The target is a bacterial ABM domain-containing protein.

Target sequence: MIVVVSQAWTKPGEEHAAAYVALSAEFGACFRDHPGYRGRRLVRGVEDRTHFTHLRYFDSVADYEECTQHPDYQDHLVAMYEHLQPYESYPREFLEVVLDEEGYQG

Starting nanobody, numbered sequentially along the chain: QVQLQESGGGLVQAGGSLRLSCAASGNTISNWFVGWYRQAPGKEREFVAGILNESTHYADSVKGRFTISRDNAKNTVYLQMNSLKPEDTAVYYCAASEPGSFAPYWGQGTQVTVSS

In silico complex, binder last:
């Protein structure tokens, strides 16, 4: 199982953060139906409220790449740029899960 | 590495039209994100329009008036600006990002001035 890690910084203001989260939620369907998709988390910086990290889990890199070719994914990705800071890049990382423990279910 | 050169800016009366060009050299940008941004005096640079493959997106303030397009044979992206308003006055910048990267290369900008 792999995780694809992406970083993004939105423009200041809850309007831009909310739009980024909504656009991210809307393309979740492109992934959910793919047999190699295993879930995702979109997390937000506690101190830097413009910072987001997206963790997406797949059986393989090829499964991830198939999902990103979906036109609906590309439509939402291009729309996200309106809400992002025009700024520095952080490379997307492809990482292998080497320890996987169940989270607390409270 | 990529260099971007904007052109097509100038002075135009309200209601008029301009076509901006963003010509890329040093690499092919056919599958890259390319966006137009603008910066008015005393304001932050803001998104205007973007294109990624067949997908396009526009800021609400320009929808229906501006059209972004791409000519891959010329390695060039265009912004057709119609029904121009004085509020569209700004320096317009082209930005291009490699696939899998959010680090844009920036052009130097082209001035658009819309007189009333």
């Amino acid at each position: 199982m792999i995780v694809v890690v992406s970083q993004a910084w939105t423009k200041p203001g809850e309007e831009h953060a909310a739009a980024y989260v909504a656009l991210s939620a809307e393309f979740g369907a492109c992934f959910r139906d793919h047999p190699g998709y295993r879930g995702r988390r979109l997390v937000r910086g506690v101190e830097d409220r413009t910072h987001f990290t997206h963790l997406r889990y797949f059986d393989s890199v090829a499964d991830y790449e198939e999902c990103t070719q979906h036109p609906d994914y590309q439509d939402h990705l291009v729309a996200m740029y309106e809400h992002l800071q025009p700024y520095e890049s952080y490379p997307r990382e492809f990482l292998e899960v080497v320890l996987d423990e169940e989270g607390y279910q409270g | 590495q990529v260099q971007l050169q904007e052109s097509g800016g100038g002075l135009v009366q309200a209601g008029g039209s301009l076509r901006l060009s963003c010509a890329a050299s040093g690499n092919t940008i056919s599958n890259w994100f390319v966006g137009w941004y603008r910066q008015a005096p005393g304001k932050e640079r803001e998104f205007v329009a973007g294109i990624l493959n067949e997908s396009t997106h526009y800021a609400d303030s320009v929808k229906g008036r501006f059209t972004i397009s791409r000519d891959n044979a010329k390695n060039t992206v265009y912004l057709q600006m119609n029904s121009l308003k004085p509020e569209d006055t700004a320096v317009y910048y082209c930005a291009a990002s490699e696939p899998g990267s959010f680090a844009p290369y920036w052009g130097q900008g082209t001035q658009v001035t819309v007189s009333s």

All structures and outcomes below are computed predictions, and none has been checked by experiment.

## Variant 1: L52F

L52F is expected to weaken binding greatly relative to the starting design, the first reference. Leu52, in the binder's CDR2, rests against Gln74, Leu77 and Val78 of a target helix. The variant cannot be placed reliably on the target, possibly because a rigid ring fits poorly there.

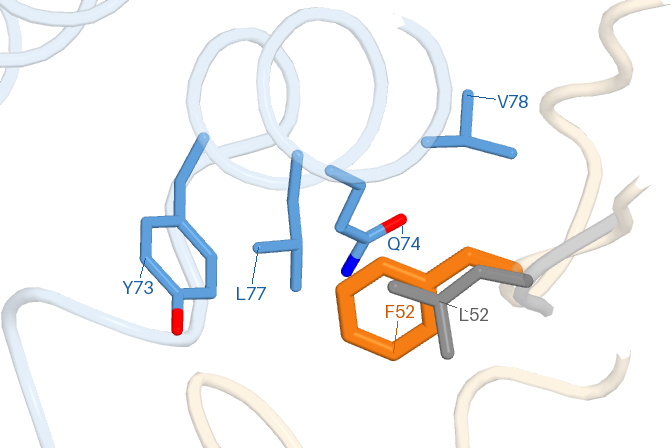
L52F near target Tyr73, Gln74, Leu77 and Val78, with the old side chain gray, the new one orange and target residues blue. In every panel, a dashed line is a polar contact in that particular model; some don't hold up in repeat predictions, and the text doesn't count them.

## Variant 2: G50N

G50N is predicted to weaken the complex. Gly50 in CDR2 only grazes target Val78, whereas asparagine leans on it and hydrogen-bonds to its backbone. The added contacts do not explain the loss, though burying a polar amide in a tight space may be costly.

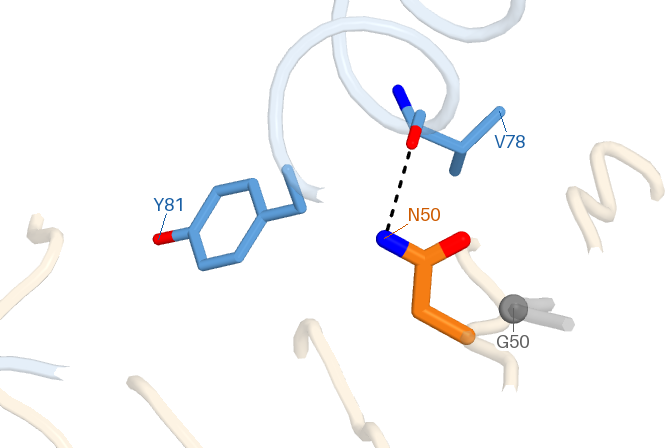
G50N near target Val78 and Tyr81.

## Variant 3: F102Y

With F102Y, the binder's modelled hold is about unchanged. Either ring at this CDR3 position lies against target Leu77 and Tyr81. Tyrosine adds a hydrogen bond from its backbone to target Ser89, with no evident benefit, and the reference keeps phenylalanine.

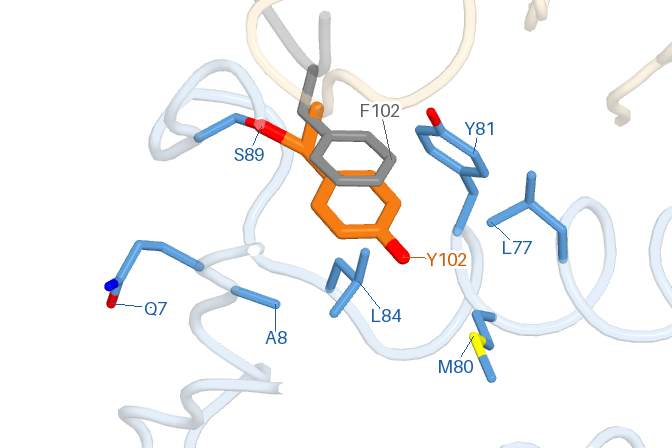
F102Y among target Ala8, Leu77, Tyr81, Leu84 and Ser89.

## Variant 4: G50M

For predicted binding, G50M is strongly detrimental. Methionine replaces the glycine beside target Val78, and no dependable binding arrangement emerges. Since polar and nonpolar replacements both fare poorly, position 50 probably has little room for a side chain.

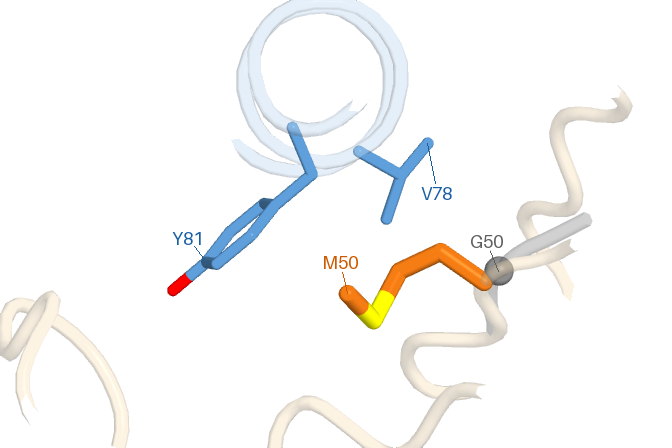
G50M near target Val78 and Tyr81.

## Variant 5: I51W+S55Y

For I51W+S55Y, computed binding is much lower. In the reference CDR2, Ile51 is marginal to the interface, while Ser55 contacts target Gln74 and hydrogen-bonds to the side chain and backbone of Asp75. The variant's placement is uncertain. Either bulky ring could be responsible.

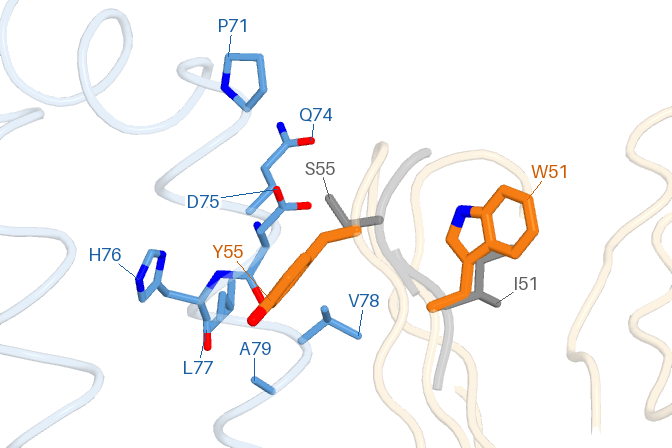
I51W+S55Y laid onto the reference pose, near target Gln74, Asp75, Leu77 and Val78.

## Variant 6: A59V+S101D

A59V+S101D is expected to improve binding. In CDR2, valine reaches target Glu82, which alanine hardly met, although binder His57 loses its packing there. In CDR3, the hydrogen bond from Ser101 to target Ser89 gives way to one from the Asp101 backbone to target Tyr81. The mutations' contributions cannot be separated, and both enter the reference.

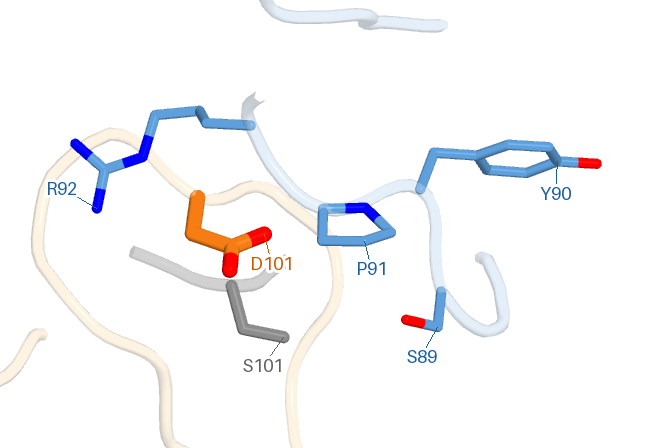
S101D near target Ser89, Tyr90, Pro91 and Arg92.

## Variant 7: P104L

P104L is predicted to strengthen the complex and is carried forward. Pro104 in CDR3 only brushes target Tyr87, whereas leucine lies against Tyr81. The loop's contacts also shift: binder Gly100 forms a backbone-to-backbone hydrogen bond with target Arg92, and Asp101 trades its bond to Tyr81 for one to Ser89. Added hydrophobic contact and a freer backbone may both help.

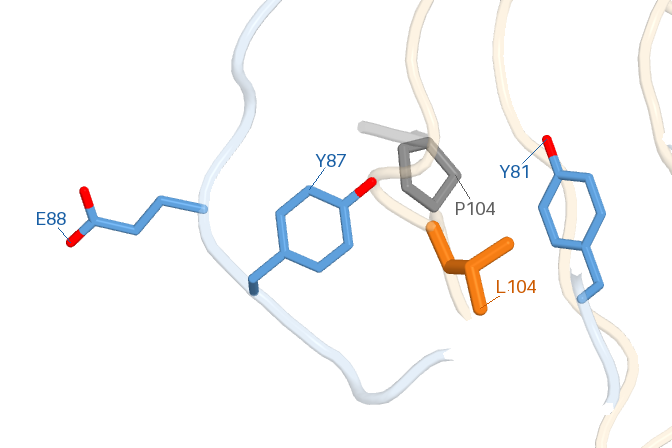
P104L near target Tyr81, Tyr87 and Glu88.

## Variant 8: N53A+A103Y

With N53A+A103Y, the modelled hold loosens. Alanine in CDR2 gives up the hydrogen bond and packing that Asn53 makes with target Gln74. In CDR3, Tyr103 bonds through its backbone to target Ser89, where alanine simply nestled, and binder Gly100 loses its bond to target Arg92. Either mutation could account for the decline.

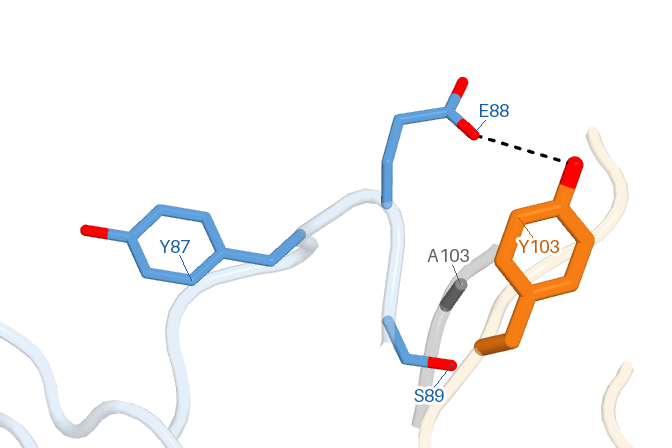
A103Y near target Tyr87, Glu88 and Ser89.

## Variant 9: N53G

For predicted binding, N53G is detrimental. Glycine likewise forfeits the hydrogen bond and packing with target Gln74, and no other contacts change. This suggests that the asparagine amide is useful in itself, and that its removal contributed to the previous result.

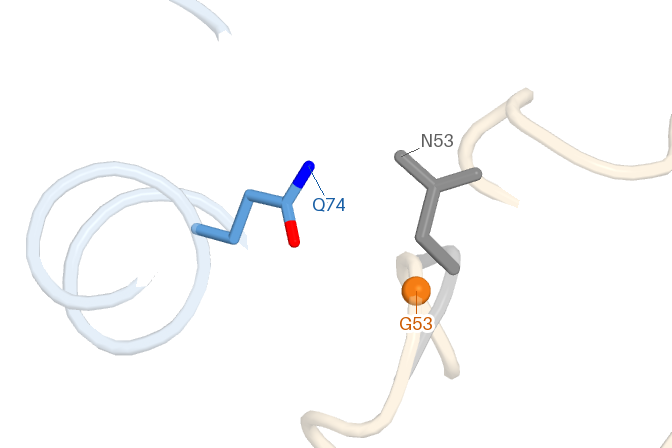
N53G beside target Gln74.

## Variant 10: L52S+P99L

For L52S+P99L, computed binding is far lower. Serine retains only target Val78 of the three helix residues that Leu52 covers. In CDR3, Pro99 has no persistent contact, and its leucine replacement reaches the vacated Gln74 and Leu77. Binder Ser55 also loses its bond to the target Asp75 backbone. Poorer CDR2 packing is a plausible cause, but neither mutation is isolated.

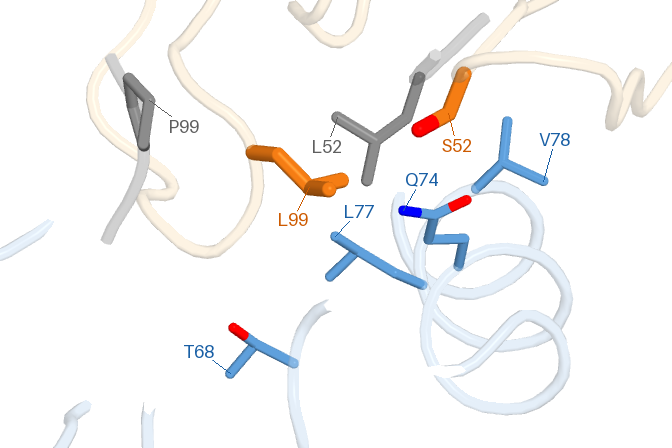
L52S+P99L near target Thr68, Gln74, Leu77 and Val78.

## Variant 11: F33V+S97P

F33V+S97P is expected to weaken binding. Phe33 in CDR1 spans target Val78 and Tyr81, while the smaller valine reaches only Tyr81. Proline in CDR3 touches Tyr81 but cannot reproduce the hydrogen bond Ser97 makes to it. Both losses may matter.

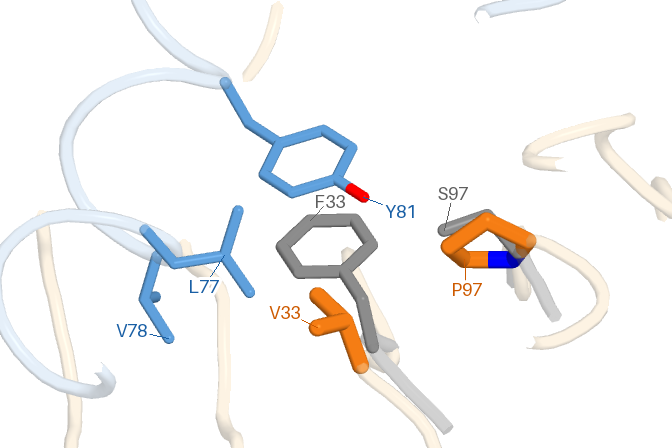
F33V+S97P near target Leu77, Val78 and Tyr81.

## Variant 12: L52Y+S97A

L52Y+S97A is predicted to weaken the complex severely. Tyrosine meets the same three target residues as Leu52, while alanine removes the Ser97 hydrogen bond to target Tyr81. Several other CDR3 contacts also disappear. Blame cannot be divided, although the result agrees with L52F in suggesting that position 52 disfavors rings.

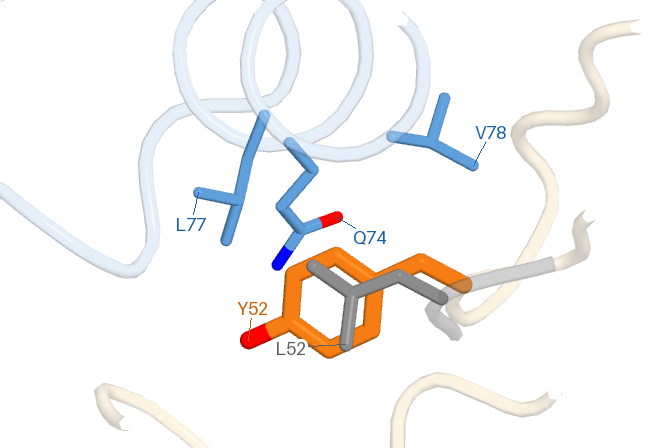
L52Y near target Gln74, Leu77 and Val78.

## Variant 13: P99I

With P99I, the modelled hold tightens, and the variant becomes the reference. Where proline made no lasting contact, isoleucine fits against target Thr68 and Gln74 and hydrogen-bonds through its backbone to Arg92. Binder Asp101 shifts from target Ser89 to Arg92, and framework Tyr37 meets target Pro86. The branched side chain probably fills unused space beside the helices.

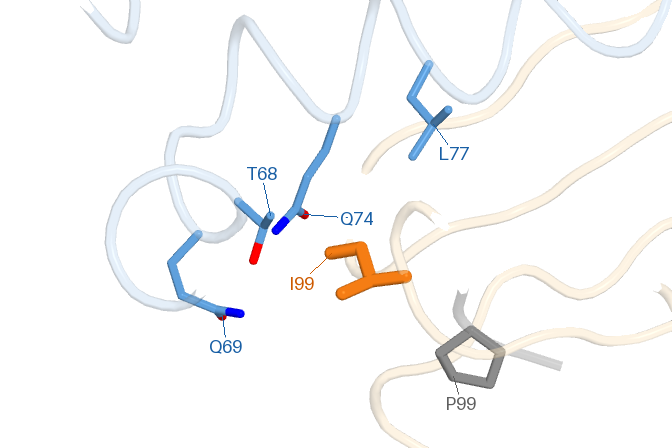
P99I near target Thr68, Gln69, Gln74 and Leu77.

## Variant 14: H57V

For predicted binding, H57V is detrimental. His57 in CDR2 covers target Val78 and Ala79 and hydrogen-bonds to Glu82. Valine keeps only the Val78 contact, and binder Val59 also leaves Glu82. The acidic target side chain appears to favor a hydrogen-bond donor here.

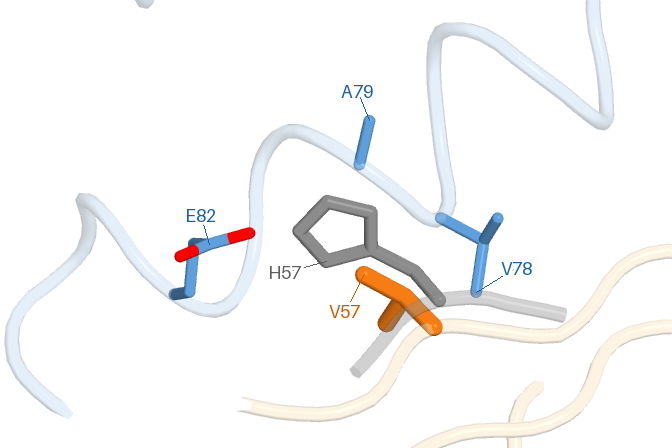
H57V near target Val78, Ala79 and Glu82.

## Variant 15: T56I+I99V

For T56I+I99V, computed binding is roughly steady. Position 56 in CDR2 stays at the fringe of target Val78 with either residue. Val99 loses target Gln74 but preserves the Thr68 contact and the backbone bond to Arg92, which may suffice. Neither mutation is retained.

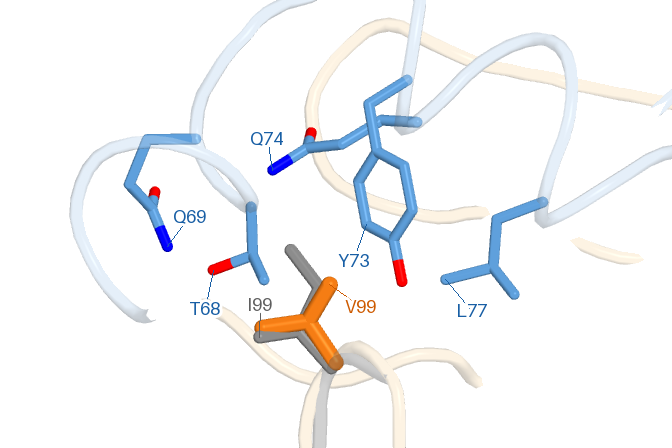
I99V near target Thr68, Gln69, Tyr73, Gln74 and Leu77.

## Variant 16: S97E

S97E is expected to weaken binding. Glutamate still hydrogen-bonds to target Tyr81, but binder Ile99 loses its hold on target Thr68 and Arg92. The longer, charged side chain may displace CDR3, so preserving this bond is apparently not enough.

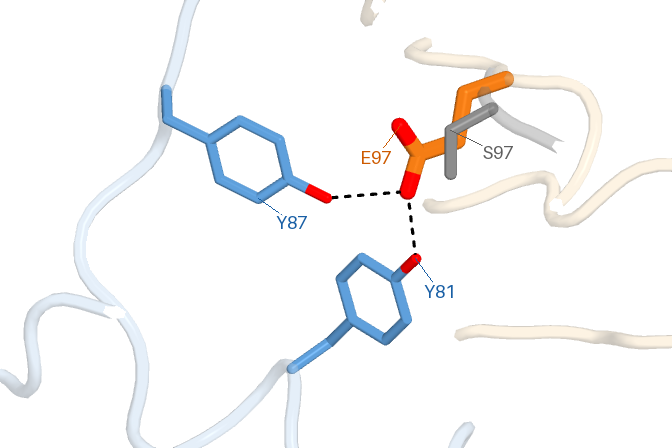
S97E near target Tyr81 and Tyr87.

## Variant 17: D101Y

D101Y is predicted to weaken the complex greatly. Tyrosine still lies against target Arg92 but lacks the aspartate's hydrogen bond to that residue's backbone, bonding instead through its own backbone to target Tyr81. Binder Ser97 loses its bond to Tyr81. A compact acidic group probably suits the positively charged arginine better than a bulky ring does.

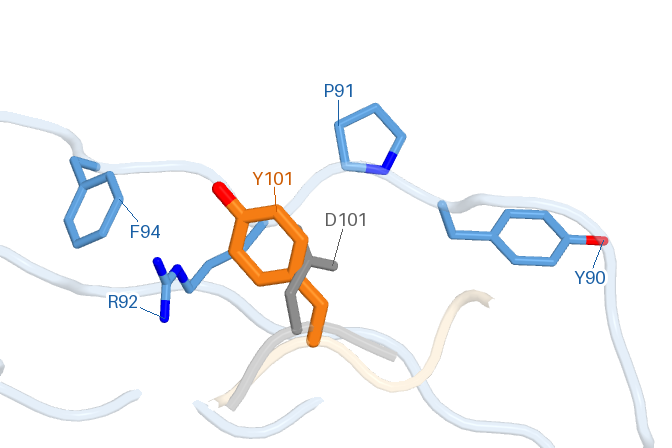
D101Y near target Tyr90, Pro91, Arg92 and Phe94.

## Final design

The best design is variant 13, carrying A59V+P99I+S101D+P104L. It is predicted to bind far better than the starting nanobody, and its interface is modelled with confidence.

Final sequence: QVQLQESGGGLVQAGGSLRLSCAASGNTISNWFVGWYRQAPGKEREFVAGILNESTHYVDSVKGRFTISRDNAKNTVYLQMNSLKPEDTAVYYCAASEIGDFALYWGQGTQVTVSS

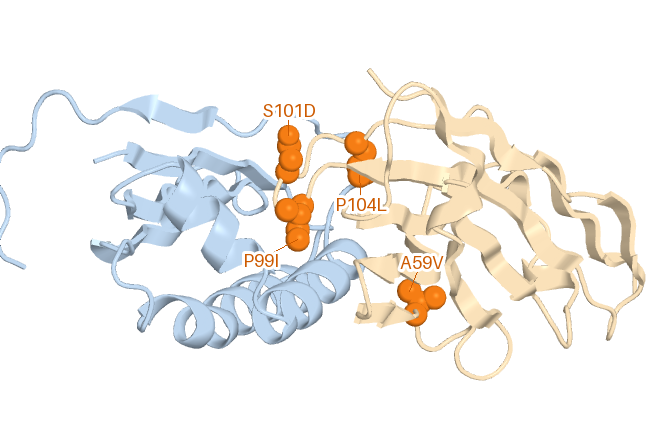
The final complex, with the target pale blue, the binder pale orange and side chains that differ from the start as orange spheres.

The predictions favor close nonpolar coverage of target Leu77, Val78 and Tyr81, supplied by binder Phe33, Phe47, Leu52 and Phe102, with tyrosine tolerated at 102. Around this patch they favor polar side chains of suitable length: Asn53 for target Gln74, Ser55 for Asp75, His57 for Glu82 and Ser97 for Tyr81. The evidence for Phe33 and Ser55 comes only from paired mutations, and Phe47 is never varied.

In CDR3, the models prefer a branched nonpolar residue at 99 against target Thr68 and aspartate at 101 beside target Arg92. Leucine also improves on proline at 104, although it makes no firm contact in the final model. Binder Val59 adds packing with target Glu82, while framework Tyr37, Arg45 and Trp106 meet the target loop at Pro86 and Tyr87.

The predictions argue against replacing binder Gly50 with larger residues, placing rings at 52 or 101, stripping the polar groups from 53 or 57, and putting a long acidic side chain at 97.